An exposed β-strand edge offers backbone hydrogen bonds, while a hydrophobic helix face offers surface to bury. This site, on an IraD/Gp25-like domain-containing protein from Roseobacteraceae, presented both, and a binder had to fit them among charged neighbours. All structures and binding effects described here came from a prediction model, not from experiments.

Target sequence: MAGLATTSLRRIDDAAHLEQSIADILMTPVGSRVMRRDYGSRLAEIVDQPMNGETVVDIFLATAEALAEWEPRFRARRVQVERAEAGRFDLVVEGDVAGVTRAVRTALGGGA

Starting binder: QRWTLEFSDDMEEFVKDFKKFQKGYPVTEKELEKFVRLFLIKTGRPISKKEIEEILKEFLKLL

Structure prediction before any mutation:
Amino acid sequence: MAGLATTSLRRIDDAAHLEQSIADILMTPVGSRVMRRDYGSRLAEIVDQPMNGETVVDIFLATAEALAEWEPRFRARRVQVERAEAGRFDLVVEGDVAGVTRAVRTALGGGA
Amino acid sequence: QRWTLEFSDDMEEFVKDFKKFQKGYPVTEKELEKFVRLFLIKTGRPISKKEIEEILKEFLKLL
């Protein structure tokens, strides 16, 4: 019986799809989708800026704005910027969906 | 290098996070306003000039 969860009314594959949606929102540059040109986040524009305290706040704000717009069911509680340098960083977003804590890691920039 | 923001519903906790990020950086009203916007998003309040000014005033009392 694939997909049965032992702890909630939601199936495990539904949670995985939501986590993938969050990663997709954050990694998709605004204006890059033909069918939804406002979809995504500004993070791709920010990643090339010098990595300092002002840029980090811009990263936090862009993350919060994008998730509030495109995945409002996700209540972000914590955002971490890791391995940060000009041109790349890792982003970890932790939050709650339907009472369950989720963490999503994605990488911006780097071209790798 | 690693940076962490906790999205707290408590304004005092949120200001503690702002103070961590300002360590070693000049504090400007523009930077503080970004943090006010973050607080408004987290608490589900409208992002408007009125709300920004109201919350900014409260943040300044806590700095």

The binder's first strand paired with the target's strand around Val79 and Val81, and its second helix lay against target Val57, Phe60, Leu61 and Ala64. This design was the first baseline. Each mutant carried substitutions in the binder and was compared with the baseline, the best design up to that point.

## Mutant 1: p.Leu5Phe/p.Glu6Ile

With p.Leu5Phe/p.Glu6Ile, recognition of the target was predicted to improve greatly. Like leucine, Phe5 touched target Phe60 and paired with the Val79 backbone, perhaps filling the space better. Ile6 gave up a salt bridge to target Arg78, although its β-branched shape suits strands. Neither could be credited alone, and both entered the baseline.

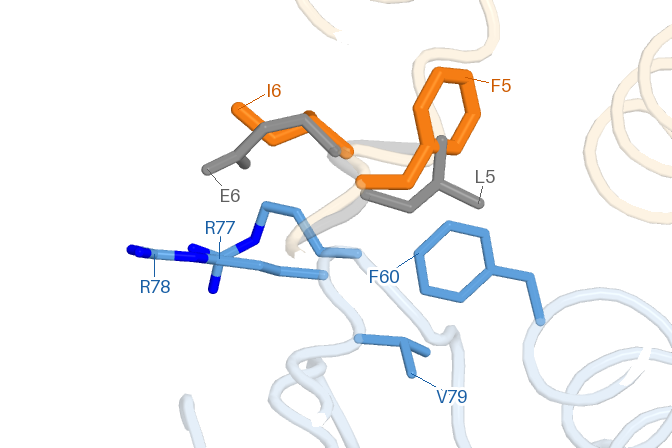
Binder p.Leu5Phe/p.Glu6Ile, with old side chains gray, new ones orange, and target Phe60, Arg77, Arg78 and Val79 blue. These views use one predicted model apiece and draw its polar contacts as dashes; the description keeps to bonds found in a majority of the models.

## Mutant 2: p.Phe7Arg/p.Tyr25Asn

What happened with p.Phe7Arg/p.Tyr25Asn was that predicted binding fell sharply. In the loop after the strand, Arg7 kept the backbone bond to target Arg77 but lost the ring's contacts with Ala64 and Val79, nonpolar residues ill suited to a charge. In another loop, Asn25 lost tyrosine's hydrogen bond to the target's Glu54 backbone.

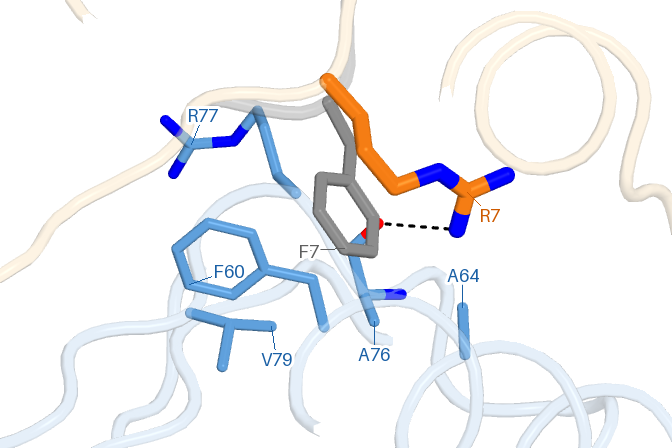
Binder p.Phe7Arg with target Ala64, Arg77 and Val79.

## Mutant 3: p.Trp3Tyr

In the computation, p.Trp3Tyr weakened binding greatly. Tyrosine preserved strand pairing with target Val81 and contact with Val56 and Ala84, but no longer reached Met51. Binder Tyr25 and Lys42 also lost hydrogen bonds, suggesting that the larger indole helped seat the whole binder.

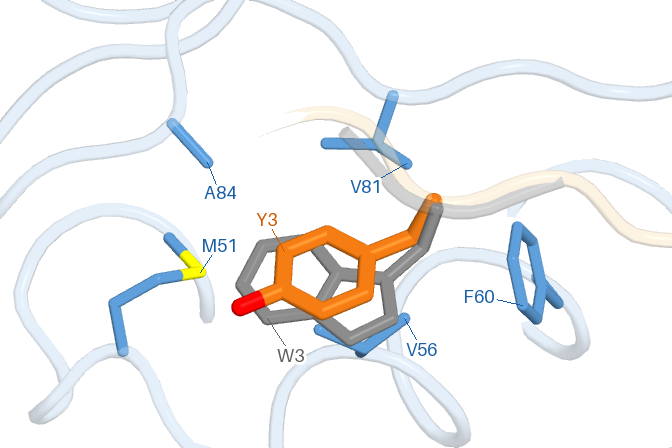
Binder p.Trp3Tyr with target Met51, Val56 and Val81.

## Mutant 4: p.Thr4His

The call for p.Thr4His was that predicted binding stayed about flat. This strand residue added target Gln80 to its Arg78 contact, while binder Trp3 shifted from target Met51 and Ala84 toward Gly53. The baseline kept threonine.

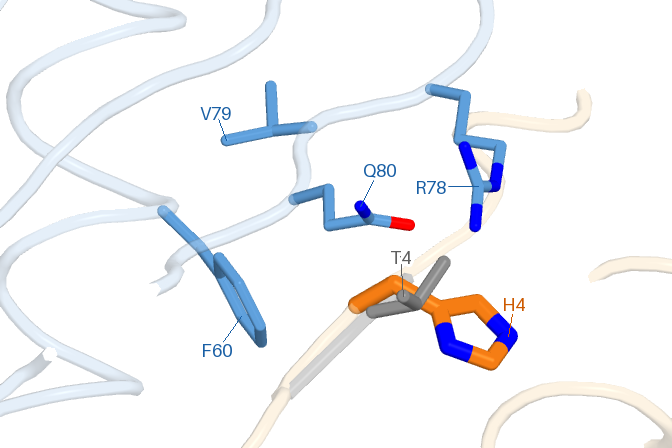
Binder p.Thr4His with target Arg78 and Gln80.

## Mutant 5: p.Phe21Tyr/p.Phe35Tyr

Swapping in p.Phe21Tyr/p.Phe35Tyr gave a much weaker predicted binder. On the first helix, Tyr21 kept target Phe60 but lost Val56 and Val57. On the second, Tyr35 still touched target Val57. One or both hydroxyls may have been costly to bury in these nonpolar surroundings.

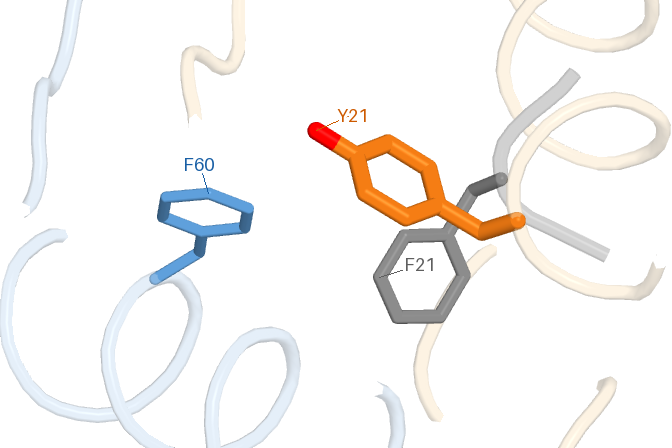
Binder p.Phe21Tyr with target Phe60, the old binder overlaid on the new pose.

## Mutant 6: p.Glu31Val

The p.Glu31Val substitution seemed to hurt modelled binding. It removed a like charge beside target Glu54 while keeping contact, and binder Lys30 and Lys34 gained salt bridges to that residue. These contacts did not explain the decline, though valine's poor fit to helices might.

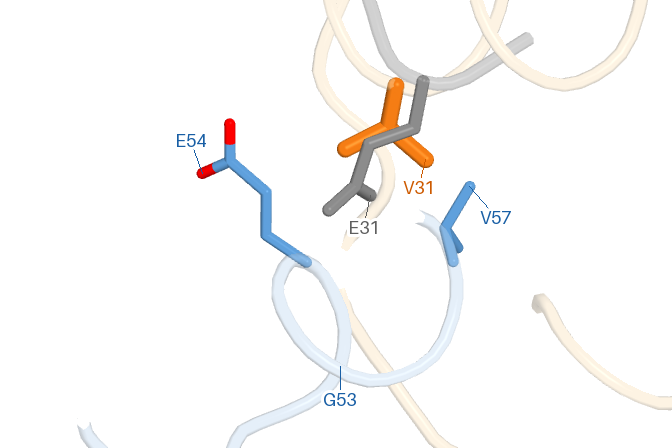
Binder p.Glu31Val with target Gly53, Glu54 and Val57.

## Mutant 7: p.Thr4Leu/p.Phe35Arg

With p.Thr4Leu/p.Phe35Arg, recognition was expected to deteriorate severely. Thr4 had rested on target Arg78, and Phe35 on target Val57, but the mutant could not be placed reliably. A charge forced into hydrophobic packing was one plausible cause.

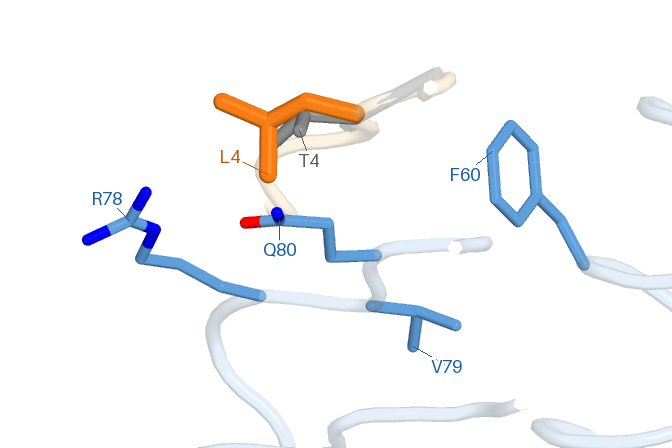
Binder p.Thr4Leu with target Arg78 and Gln80.

## Mutant 8: p.Trp3Glu/p.Ile41Tyr

Under p.Trp3Glu/p.Ile41Tyr, computed binding dropped steeply, leaving no trustworthy arrangement to inspect. Glutamate was probably a poor replacement for an indole against target Met51, Val56 and Val81. Tyrosine may also have crowded target Ala64 and Glu65, where the helical Ile41 had sat.

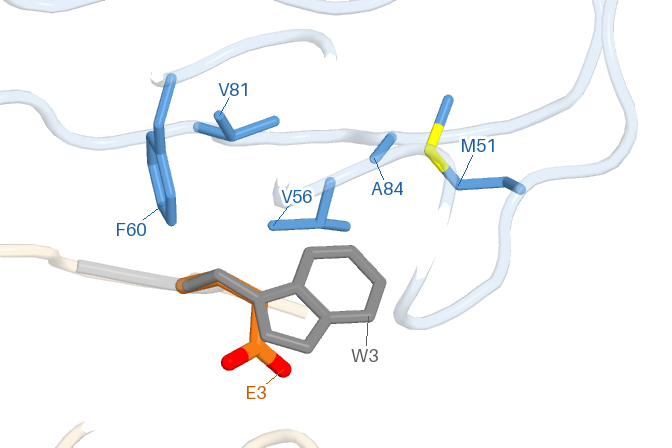
Binder p.Trp3Glu with target Met51, Val56 and Val81.

## Mutant 9: p.Tyr25Trp/p.Glu31Phe

The pair p.Tyr25Trp/p.Glu31Phe was predicted to weaken binding greatly. Trp25 only grazed target Gly53 and Glu54, without tyrosine's hydrogen bond, and Phe31 lost glutamate's steady contact with target Glu54. Neither larger side chain found a surface to cover.

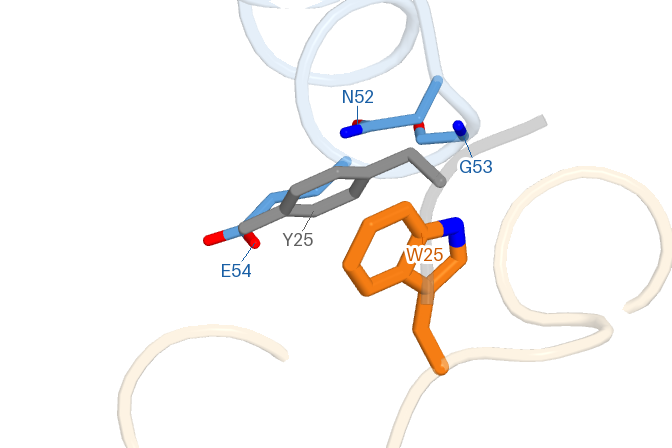
Binder p.Tyr25Trp with target Gly53 and Glu54, the old binder overlaid on the new pose.

## Mutant 10: p.Lys34Tyr/p.Phe35Ile

For p.Lys34Tyr/p.Phe35Ile, the computed verdict was much weaker binding. Lys34 had laid its carbon chain across target Val57 and Leu61 and formed a salt bridge with Asp58, a double role tyrosine cannot fill. Phe35 had also covered target Val57. The mutant's placement was too uncertain to show what replaced these contacts.

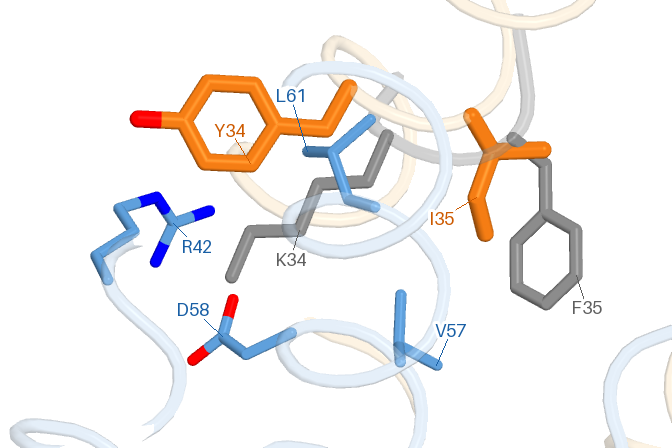
Binder p.Lys34Tyr/p.Phe35Ile with target Val57, Asp58 and Leu61.

## Mutant 11: p.Phe7Leu/p.Tyr25Arg

Swapping in p.Phe7Leu/p.Tyr25Arg left predicted binding near the baseline, which was retained. Leu7 lost target Ala64 but kept Ala76, Arg77 and Val79, while Arg25 merely brushed target Gly53 and Glu54. In this combination, both rings and the Tyr25 hydrogen bond appeared dispensable.

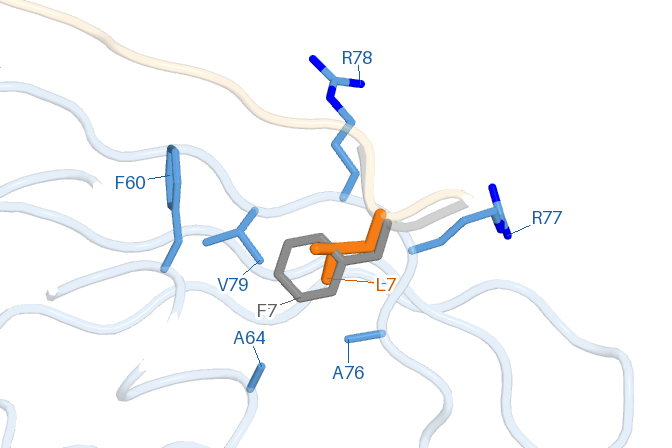
Binder p.Phe7Leu with target Ala76, Arg77 and Val79.

## Mutant 12: p.Trp3Thr/p.Phe5Thr

The p.Trp3Thr/p.Phe5Thr change seemed to hurt badly, and no dependable complex was predicted. Threonine favors strands, but was probably too small to replace the rings lying against target Val56, Val81 and Phe60.

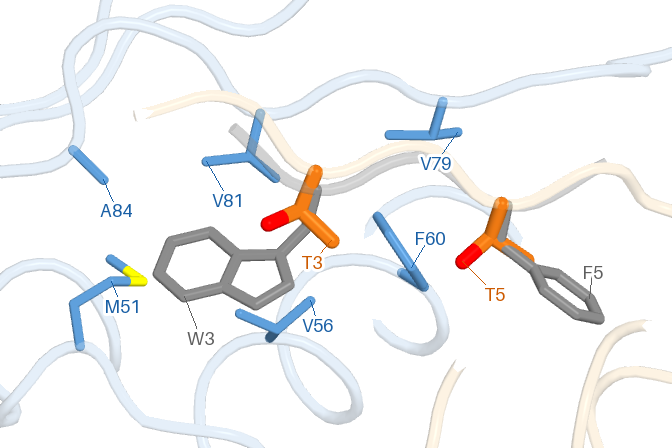
Binder p.Trp3Thr/p.Phe5Thr with target Val56, Phe60 and Val81.

## Mutant 13: p.Phe7Asn/p.Arg37Tyr

Once p.Phe7Asn/p.Arg37Tyr was made, modelled recognition deteriorated sharply and the binder's position became uncertain. Polar asparagine likely suited the hollow by target Ala64 and Val79 poorly. On the second helix, tyrosine could not reproduce Arg37's salt bridge to target Glu65.

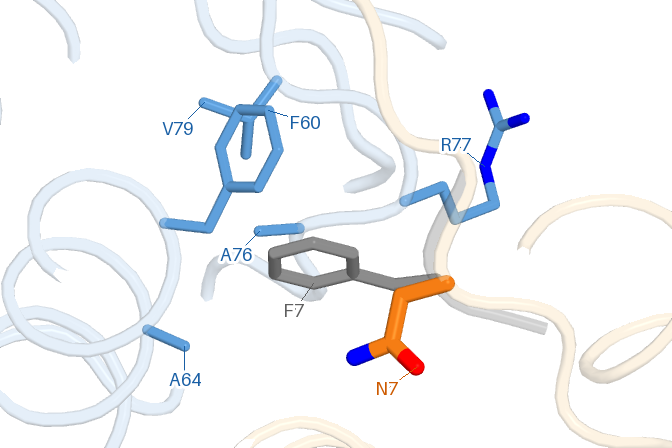
Binder p.Phe7Asn with target Ala64, Ala76 and Val79.

## Mutant 14: p.Arg2Asn

With p.Arg2Asn, predicted binding roughly stayed put. This strand position kept target Glu82 and traded contact with Gln80 for a hydrogen bond to the Arg83 backbone, apparently an even exchange. Arginine remained in the baseline.

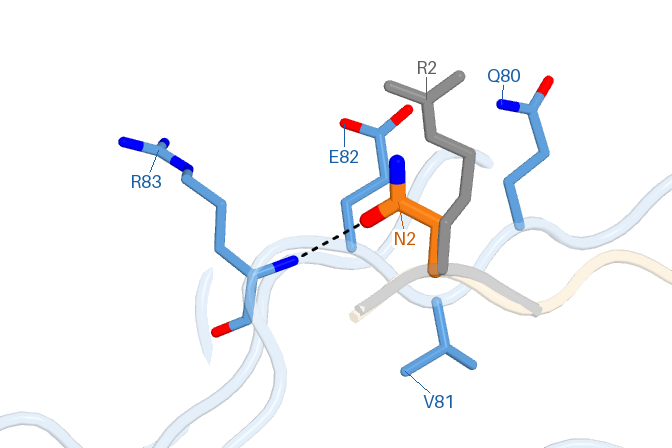
Binder p.Arg2Asn with target Gln80, Glu82 and Arg83.

## Mutant 15: p.Phe7Leu/p.Ser8Leu

In the computation, p.Phe7Leu/p.Ser8Leu weakened binding. Leu7 held target Ala76 and Arg77 but lost Ala64 and, unlike in mutant 11, Val79. Binder residue 8 made no lasting target contact in either form, so any effect it had was presumably through loop shape.

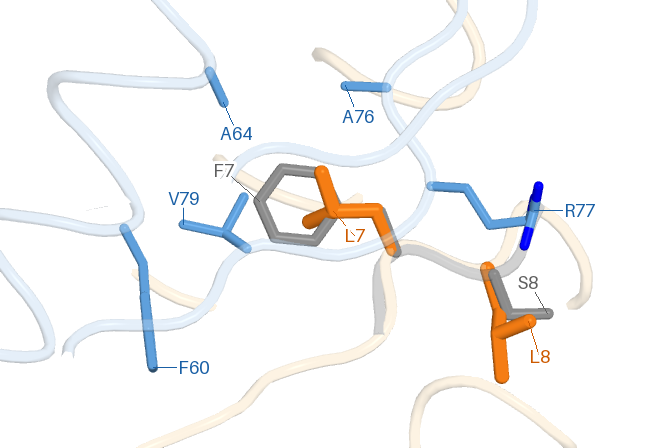
Binder p.Phe7Leu/p.Ser8Leu with target Ala76, Arg77 and Val79.

## Mutant 16: p.Glu31Asp

The call for p.Glu31Asp was that predicted binding went far down. The shorter acid kept the like charge near target Glu54 without packing against it, and binder Tyr25 lost its hydrogen bond there. Aspartate, like valine, favors helices less than glutamate does, which could account for both results.

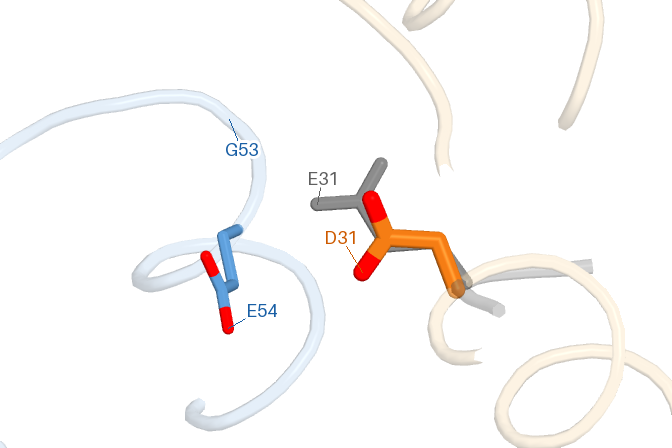
Binder p.Glu31Asp with target Gly53 and Glu54.

## Mutant 17: p.Leu38Ile

Swapping in p.Leu38Ile gave a stronger predicted binder, which became the baseline. This second-helix residue still touched target Phe60 and Leu61. Binder Phe7 now also reached target Phe60, while binder Trp3 moved from target Met51 and Ala84 toward Gly53. The altered branching may have let neighbours settle more closely around the target's ring.

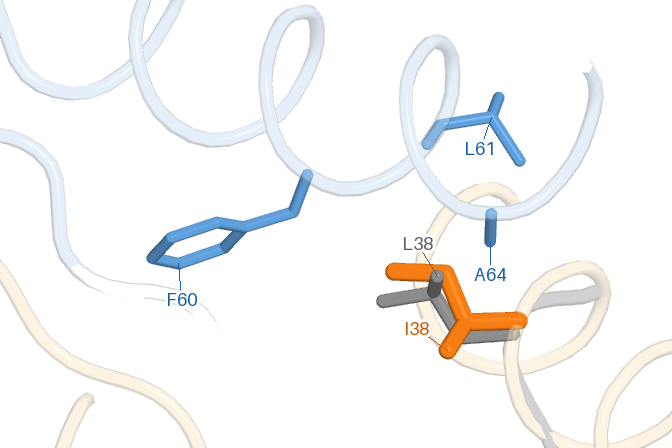
Binder p.Leu38Ile with target Phe60, Leu61 and Ala64.

## Mutant 18: p.Phe7Ile/p.Phe35Leu

The p.Phe7Ile/p.Phe35Leu change seemed to hurt modelled binding greatly. Ile7 lost target Phe60, Ala64 and Val79, while Leu35 lost target Phe60 and scarcely reached Val57. Both stayed hydrophobic, suggesting that size and shape mattered too.

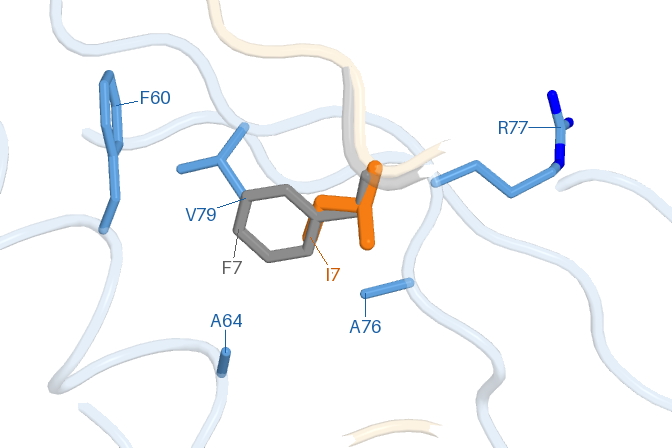
Binder p.Phe7Ile with target Phe60, Ala64 and Val79.

## Mutant 19: p.Ile6Trp/p.Asp9Trp

With p.Ile6Trp/p.Asp9Trp, recognition was predicted to deteriorate. Trp6 lay against target Arg78 as isoleucine had, and in the loop Trp9 replaced a salt bridge to target Arg75 with simple packing. Extra bulk may not have repaid the lost charge pair.

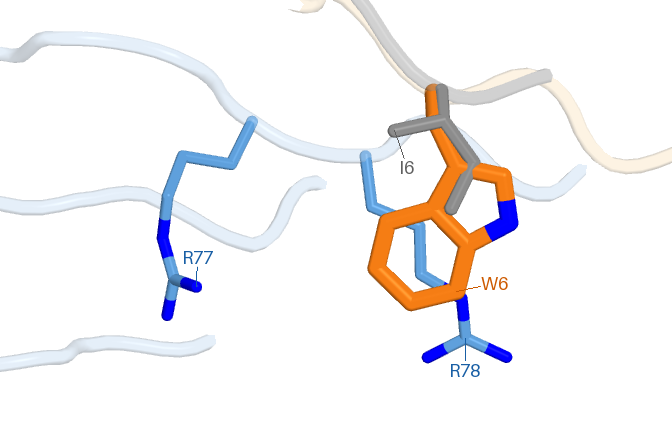
Binder p.Ile6Trp with target Arg77 and Arg78.

## What the predictions favored

The best design carried p.Leu5Phe/p.Glu6Ile/p.Leu38Ile. It had a confidently modelled interface and was predicted to bind far better than the start.

Final binder: QRWTFIFSDDMEEFVKDFKKFQKGYPVTEKELEKFVRIFLIKTGRPISKKEIEEILKEFLKLL

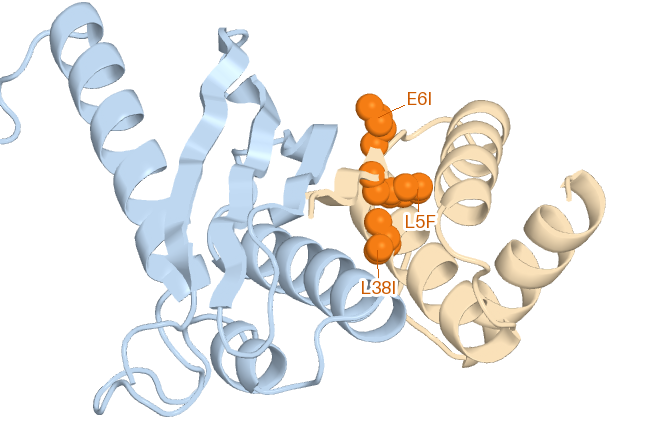
The final complex, with the target pale blue, the binder pale orange and side chains changed from the start as orange spheres.

The predictions favored a binder that paired with the target's strand and surrounded target Phe60 and its nonpolar neighbours with large hydrophobic side chains. On the binder, that meant tryptophan at 3, phenylalanine at 5, 7, 21 and 35, and isoleucine at 38. Only the preferences at 3 and 38 were isolated, and leucine could serve at 7 in one combination. At the rim, binder Lys34 and Asp9 met opposite charges, and Glu31 was preferred despite its acidic neighbour. Positions 2 and 4 each tolerated a polar alternative.

The computed results argued against small, polar or charged replacements for the aromatic core, hydroxyls on the helical phenylalanines, and added bulk at the cost of a salt bridge.